# Editing a nanobody against the bacterial bleomycin resistance protein

Target, bleomycin resistance protein: MVPELAVTDFAASWAFYVEAIGFKVRIRRENPDFAYLCYGQVQLMIEQVHEGGWLTAEMAYPLGRGINLQIDVPDIETLYSRLLRLSTPLFRPLRENCYDTGERVECQKEFLVQDPDGYLLRFCQPVG

Starting nanobody, numbered sequentially along its chain: QVQLQESGGGLVQAGGSLRLSCAKSGRTYNGYAIGWFRQAPGKEREFVAAINYSGTNTNYADSVKGRFTILRDKGMNTAYLQMNSLEPEDTAVYYCAAGWFLTRDPELYLFWGQGTQVTVSS

Structure prediction before any mutation:
């Protein structure tokens, strides 16, 4: 599954996903501005809000209410530290969470951050 | 680490003009919207104008529409508020603020400048 996010300011979203986080660009298009982004196995599209787009309701901050997108990363500590140095507002600070899957207890480190439009991202790294 | 500094305030007669500047410094790769707010003595801070990161969208308080223009120059990390046809009621400390997105809500802005005084005399 590859979510496509309607963004209100494509340049701001580019600065967040590509420059700050480090998503790699697979496809870039214009008119409207669009990017297909990858971070490891995670794929994500961003597209400038434009006339003729499919809107389910009026767009009001924060966008994407009721969902969060989990993004597995290989080095969550380095990413977290970088976002802190860039003064990125966090939704939830880095912490380790453990849960019982029925077969074993699994732990992961995670933090949550909103992108410029309020779309909620959950960055995760398994611990053991 | 992101720091904002206003300049360009001062004393001006009614009907006159001023241009305020807001310089953003500090290391950041994040795009920011810029807002201008003002506060007169004994009053609550009120929204004046805002512009998104790319400069493609602006918003103005009704009290300043047609008289004030917000502009930005991303190459210099600077935003401007051009204030024309100033009235004594425009007298206030003017603050610039930076946040993720264009909004009228001051609580959603992340960084604030120190403010610059604008005084409009009759």
């Amino acid at each position: 599954m590859v979510p496509e996010l309607a963004v209100t300011d494509f340049a701001a979203s580019w600065a967040f996903y590509v420059e700050a986080i480090g998503f790699k660009v697979r496809i870039r298009r214009e008119n409207p501005d669009f990017a297909y982004l990858c971070y490891g196995q995670v794929q994500l599209m961003i597209e400038q809000v434009h006339e003729g787009g499919w809107l389910t309701a009026e767009m009001a901050y924060p966008l994407g209410r009721g969902i969060n997108l989990q993004i597995d990363v290989p080095d969550i500590e380095t990413l977290y530290s970088r976002l802190l140095r860039l003064s990125t507002p966090l939704f939830r600070p880095l912490r380790e969470n453990c849960y019982d899957t029925g077969e074993r207890v699994e732990c992961q480190k995670e933090f949550l951050v909103q992108d410029p439009d309020g779309y909620l991202l959950r960055f995760c790294q398994p611990v053991g | 680490q992101v720091q904002l500094q206003e300049s360009g305030g001062g004393l001006v007669q009614a009907g006159g003009s001023l241009r305020l500047s807001c310089a953003k410094s500090g290391r950041t790769y994040n795009g920011y919207a810029i807002g201008w707010f003002r506060q007169a003595p004994g009053k609550e801070r009120e929204f004046v104008a805002a512009i998104n990161y790319s400069g493609t969208n602006t918003n103005y308080a009704d009290s300043v529409k047609g008289r004030f223009t917000i502009l930005r120059d991303k190459g210099m990390n600077t935003a401007y508020l051009q204030m024309n046809s100033l009235e004594p009621e425009d007298t206030a400390v003017y603050y610039c603020a930076a946040g993720w997105f264009l909004t009228r809500d001051p609580e959603l802005y992340l960084f604030w400048g120190q403010g610059t005084q604008v005084t409009v005399s009759s």

None of these binders was made or tested, so all structures and binding effects are predictions.

## Asn52 to Arg and Tyr53 to Met

With Asn52 to Arg and Tyr53 to Met in CDR2, the binder was predicted to underperform the parent sequence. Asn52 had grazed target Asp9, while Tyr53 had hydrogen-bonded to it through the backbone and rested against target Ala11 and Ala12. The variant had no reliable pose, leaving the cause unclear.

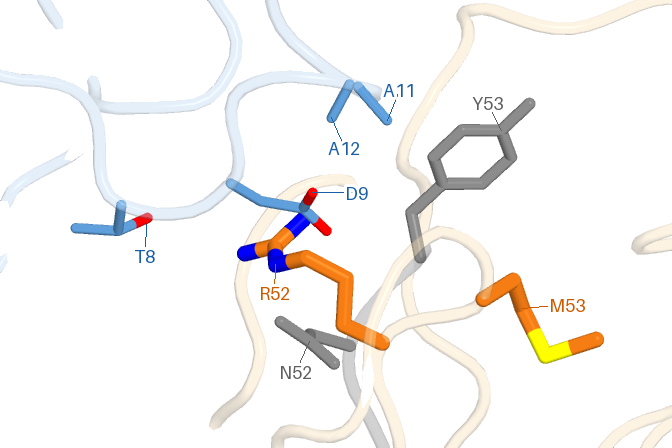
Asn52 to Arg and Tyr53 to Met, overlaid on the parent pose near target Asp9, Ala11 and Ala12, with old side chains gray, new ones orange and target residues blue. These views use one predicted model apiece and draw its polar contacts as dashes; the discussion ignores those that don't recur across predictions.

## Tyr32 to Asn and Leu108 to Phe

The variant with Tyr32 to Asn in CDR1 and Leu108 to Phe in CDR3 looked like a worse binder in the prediction. Tyr32 had brushed target Leu86 and Ser87, and Leu108 target Tyr61. The new complex was too uncertain to interpret.

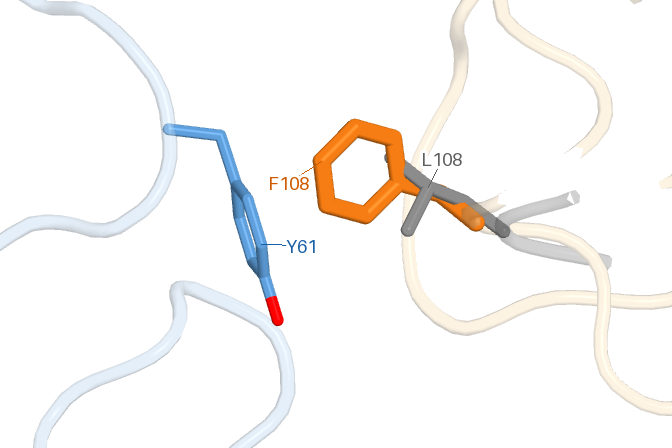
Leu108 to Phe beside target Tyr61.

## Thr28 to Tyr, Asn30 to Thr and Phe111 to Thr

When Thr28 to Tyr, Asn30 to Thr and Phe111 to Thr were modeled, the complex was destabilized. Both CDR1 residues had been marginal contacts, whereas Phe111 in CDR3 had leaned on target Ser87. Losing its ring may have mattered, but no dependable pose emerged.

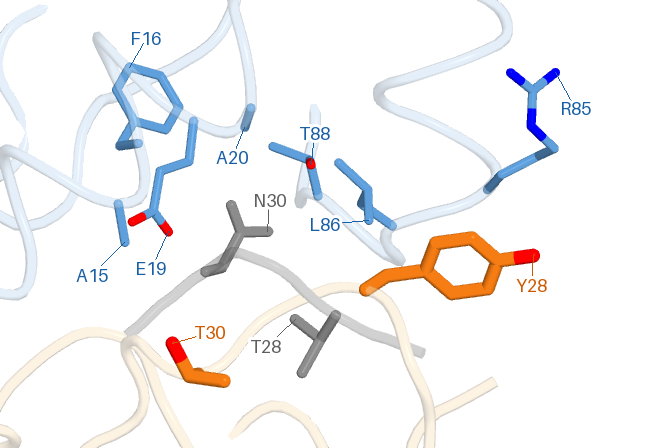
Thr28 to Tyr and Asn30 to Thr, overlaid on the parent pose near target Ala15, Glu19 and Leu86.

## Gly31 to Thr and Phe111 to Met

With Gly31 to Thr and Phe111 to Met, predicted binding fell below that of the parent sequence. Gly31 had skimmed target Ala12 and Ala15, so a branched side chain might have crowded their helix. The uncertain pose and the second edit left this unresolved.

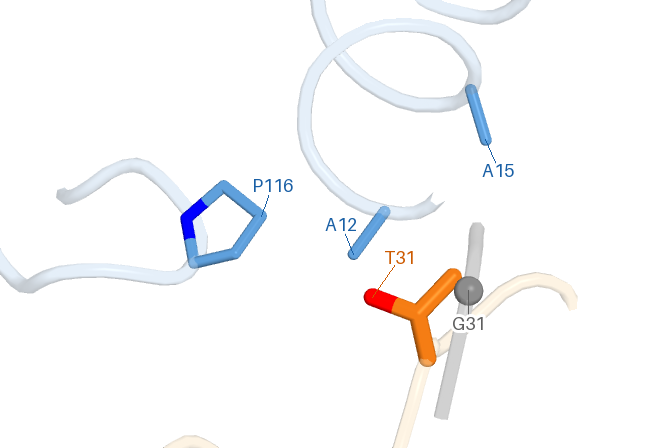
Gly31 to Thr near target Ala12, Ala15 and Pro116.

## Tyr29 to Val and Leu110 to Asn

The variant with Tyr29 to Val and Leu110 to Asn looked like a far better binder in the model and became the parent sequence. Tyr29 had made only glancing contacts, but Val29 nestled against target Ala20 and formed a backbone-to-backbone hydrogen bond with target Leu86. Binder Tyr32 gained a hydrogen bond to the backbone of target Ser87, while position 110 stayed against target Pro89. The smaller valine may have let CDR1 settle closer, though neither edit was tried alone.

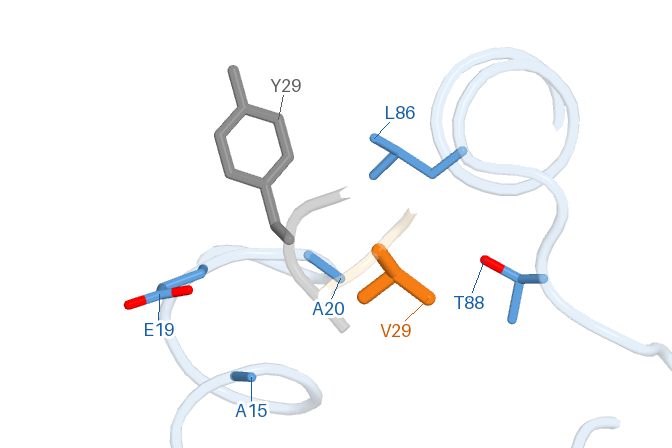
Tyr29 to Val near target Ala20, Leu86 and Thr88.

## Tyr32 to Leu, Ile34 to Met and Gly55 to Ala

When Tyr32 to Leu, Ile34 to Met and Gly55 to Ala were modeled, the complex was stabilized, and all three were carried forward. Position 32 lost its hydrogen bond to target Ser87, and none of the new residues touched the target steadily. The benefit may have been indirect: binder Trp100 traded target Pro116 for Ala15 and Ala20, and binder Phe101 reached target Pro89.

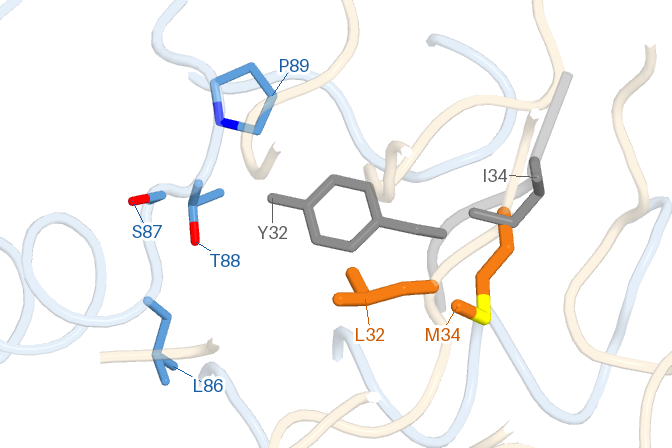
Tyr32 to Leu and Ile34 to Met, with target Leu86 through Pro89.

## Phe101 to Pro

With Phe101 to Pro in CDR3, the variant was predicted to outbind the parent sequence, which it replaced. Phenylalanine had touched target Tyr61, Pro89, Gln114 and Pro116, whereas proline kept only Tyr61. Among other shifts, binder Trp100 returned to target Pro116, and the backbones of binder Arg27 and Val29 gained hydrogen bonds to target Ser87 and Leu86, respectively. Proline restricts the backbone and may have favored a loop shape that seated the binder better.

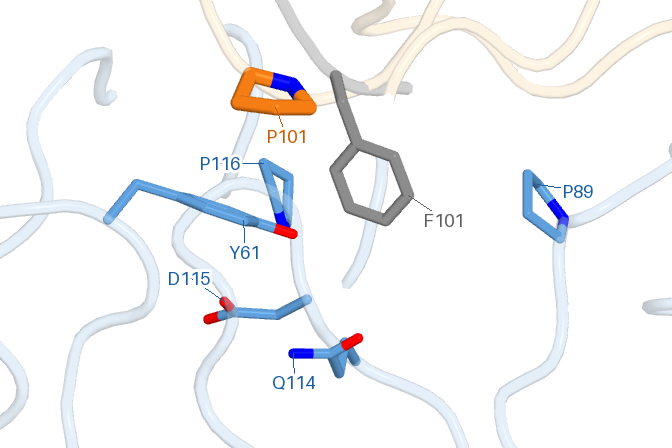
Phe101 to Pro near target Tyr61, Pro89, Gln114 and Pro116.

## Tyr53 to Glu

The Tyr53 to Glu variant looked like a far worse binder in the prediction. Glutamate kept the backbone hydrogen bond to target Asp9 and contact with Ala11, but lost Ala12. The pose shifted, and binder Arg27 and Val29 lost their backbone bonds. A negative charge probably suited neither the neighboring aspartate nor the nonpolar alanines.

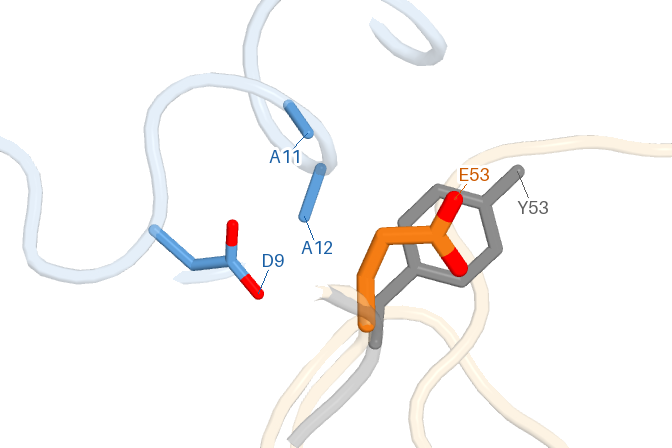
Tyr53 to Glu beside target Asp9, Ala11 and Ala12.

## Asn30 to Arg, Ser54 to Tyr and Leu108 to Ser

When Asn30 to Arg, Ser54 to Tyr and Leu108 to Ser were modeled, the complex was greatly destabilized. Asn30 had hydrogen-bonded to target Glu19 and Ser54 to target Asp9, while Leu108 had lain against target Tyr61. All three contacts were put at risk, but without a trustworthy pose none could be singled out.

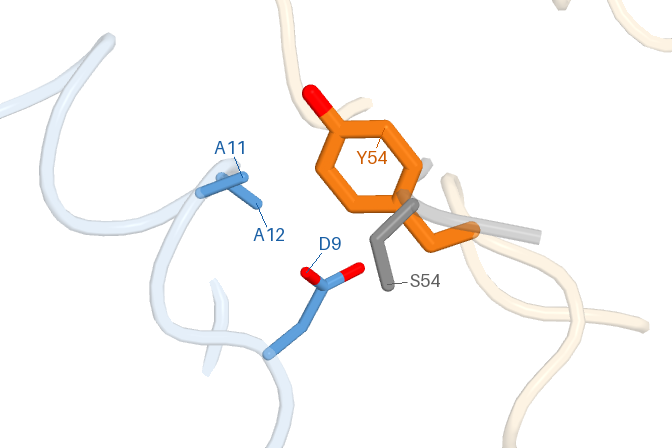
Ser54 to Tyr near target Asp9, Ala11 and Ala12.

## Thr28 to Ser, Ala55 to Gly and Glu107 to Asp

With Thr28 to Ser, Ala55 to Gly and Glu107 to Asp, predicted binding roughly matched the parent sequence, which was retained. Position 28 still grazed target Leu86, and the other two made no lasting contact before or after. These conservative edits apparently had little to disturb.

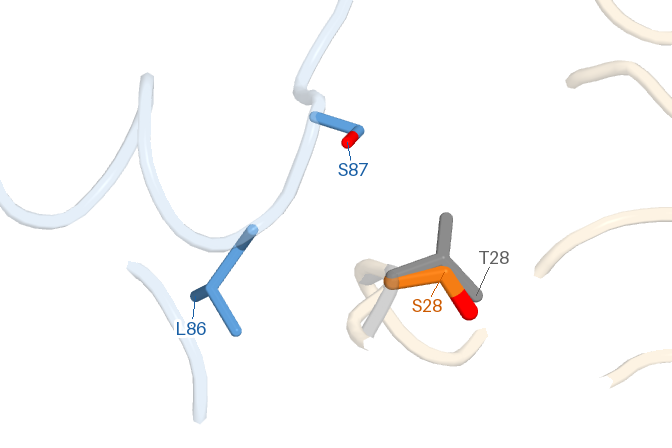
Thr28 to Ser near target Leu86 and Ser87.

## Val29 to Leu, Asn52 to Tyr and Tyr53 to Phe

The variant with Val29 to Leu, Asn52 to Tyr and Tyr53 to Phe looked like a much weaker binder in the model. Larger side chains may have upset the hydrogen bonds from Val29 to target Leu86 and from Asn52 to target Asp9. Tyr53 also lost its hydroxyl, and the pose was too uncertain to separate these effects.

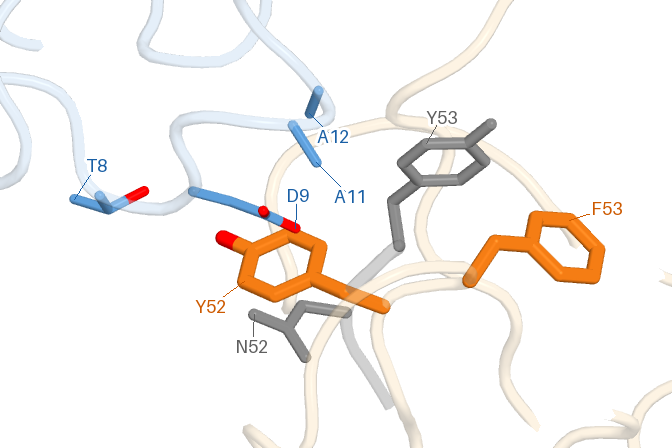
Asn52 to Tyr and Tyr53 to Phe, overlaid on the parent pose near target Asp9, Ala11 and Ala12.

## Val29 to Asn and Gly31 to Ile

When Val29 to Asn and Gly31 to Ile were modeled, the complex became far less stable. Position 29 lost its backbone bond to target Leu86, and Ile31, despite its bulk, only brushed target Ala12 and Ala15. Binder Arg27 and Asn30 lost their hydrogen bonds too, suggesting that CDR1 had loosened.

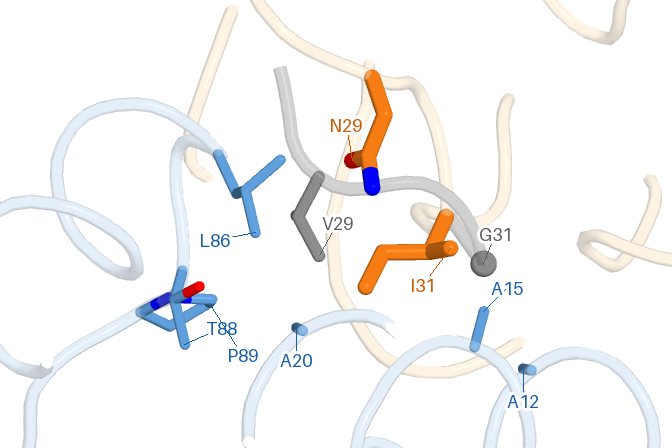
Val29 to Asn and Gly31 to Ile near target Ala12, Ala15, Ala20 and Leu86.

## Val29 to Pro, Asn30 to Gly and Ser54 to Thr

With Val29 to Pro, Asn30 to Gly and Ser54 to Thr, predicted binding fell far short of the parent sequence. Pro29 pressed against target Leu86 and Thr88 but lost the backbone bond, possibly because proline has no amide hydrogen. Gly30 gave up the bond to target Glu19. Thr54 preserved the bonds to target Asp9, making CDR1 the likelier source of trouble.

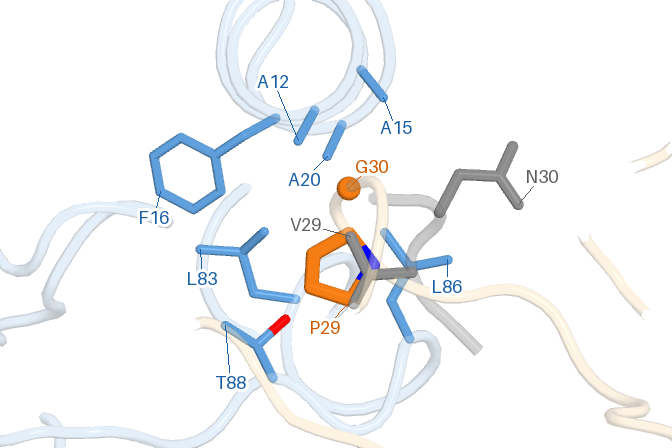
Val29 to Pro and Asn30 to Gly near target Ala15, Phe16, Leu86 and Thr88.

## Asn110 to Asp

The Asn110 to Asp variant looked neither better nor worse in the prediction and was not kept. Both similarly shaped side chains rested on target Pro89, suggesting that the added charge mattered little there.

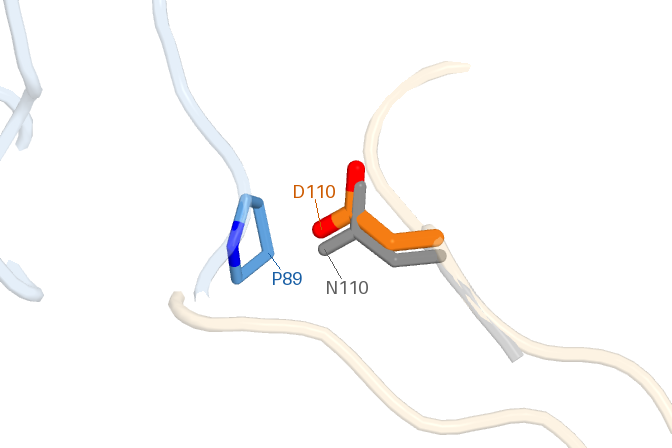
Asn110 to Asp beside target Pro89.

## Gly31 to Arg and Tyr53 to Phe

When Gly31 to Arg and Tyr53 to Phe were modeled, the complex was strongly destabilized. Arg31 lay across target Ala12 and Ala15 and formed a salt bridge with Glu19. However, binder Arg27, Val29 and Asn30 lost their hydrogen bonds, and Phe53 lost contact with target Ala12. The new interactions apparently could not repay those losses.

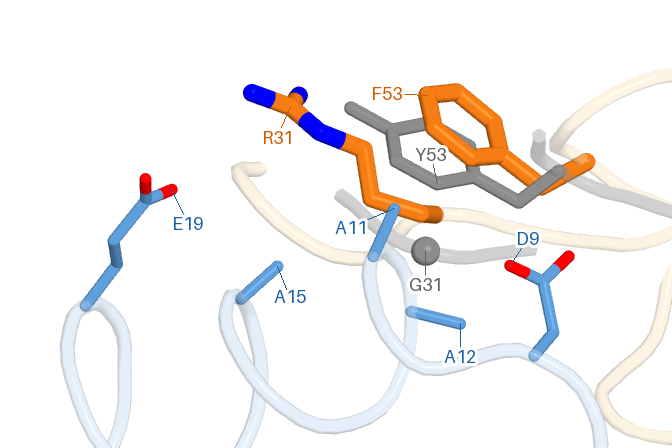
Gly31 to Arg and Tyr53 to Phe near target Asp9, Ala12, Ala15 and Glu19.

## Trp100 to Ile

With Trp100 to Ile in CDR3, the binder was predicted to underperform the parent sequence by a wide margin. Isoleucine still touched target Pro89 and Pro116 but no longer reached Phe16. Since this edit came alone, it pointed to the size and aromatic surface of tryptophan as important.

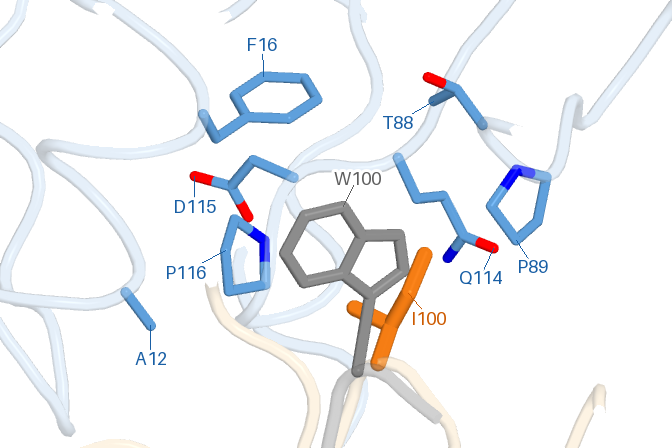
Trp100 to Ile among target Phe16, Pro89 and Pro116.

## Leu108 to Phe and Phe111 to Tyr

The variant with Leu108 to Phe and Phe111 to Tyr looked like a worse binder in the model. Position 108 stayed against target Tyr61, while Tyr111 replaced simple contact with target Ser87 with a hydrogen bond to its backbone and also touched Pro89. Binder Asn30 lost its bond to target Glu19, but the local contacts did not explain the decline.

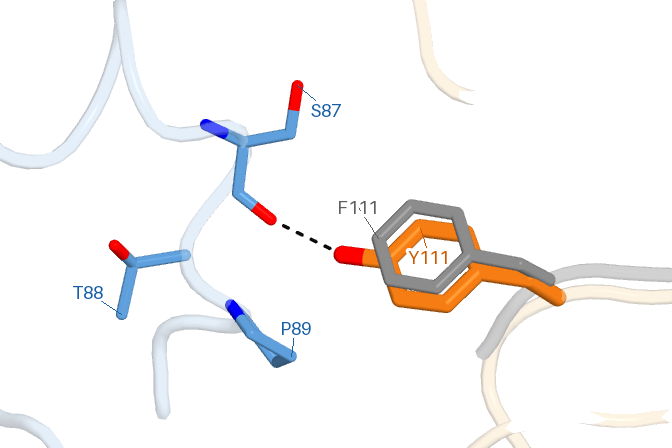
Phe111 to Tyr beside target Ser87, Thr88 and Pro89.

## What this target wants from a binder

The best design carried Tyr29 to Val, Tyr32 to Leu, Ile34 to Met, Gly55 to Ala, Phe101 to Pro and Leu110 to Asn, and was predicted to bind far better than the starting nanobody.

Final sequence: QVQLQESGGGLVQAGGSLRLSCAKSGRTVNGLAMGWFRQAPGKEREFVAAINYSATNTNYADSVKGRFTILRDKGMNTAYLQMNSLEPEDTAVYYCAAGWPLTRDPELYNFWGQGTQVTVSS

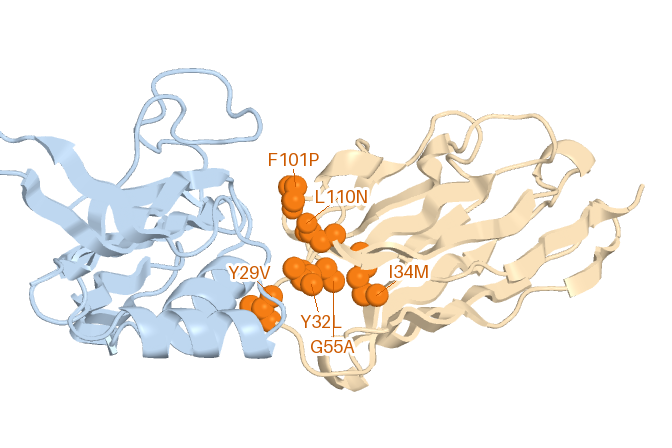
The final complex, with the target pale blue, the binder pale orange and side chains that differ from the start as orange spheres.

In CDR3, the predictions favored a large aromatic Trp100 spanning target Phe16, Pro89 and Pro116, with a rigid Pro101 against target Tyr61. Nonpolar Leu108 and Phe111 were best left alone, although neither was edited in isolation. Position 110 accepted asparagine or aspartate.

In CDR1, they favored a compact nonpolar Val29, a polar Asn30 bonded to target Glu19 and a tiny Gly31, with backbone hydrogen bonds to target Leu86 and Ser87. In CDR2, they favored small polar Asn52 and Ser54 around target Asp9, with Tyr53 covering target Ala11 and Ala12.

The clearest things to avoid were glutamate at position 53 and isoleucine at 100. Combined edits also argued against bulk at 31 or 52, and against gaining new contacts at the expense of the hydrogen bonds that held CDR1 in place.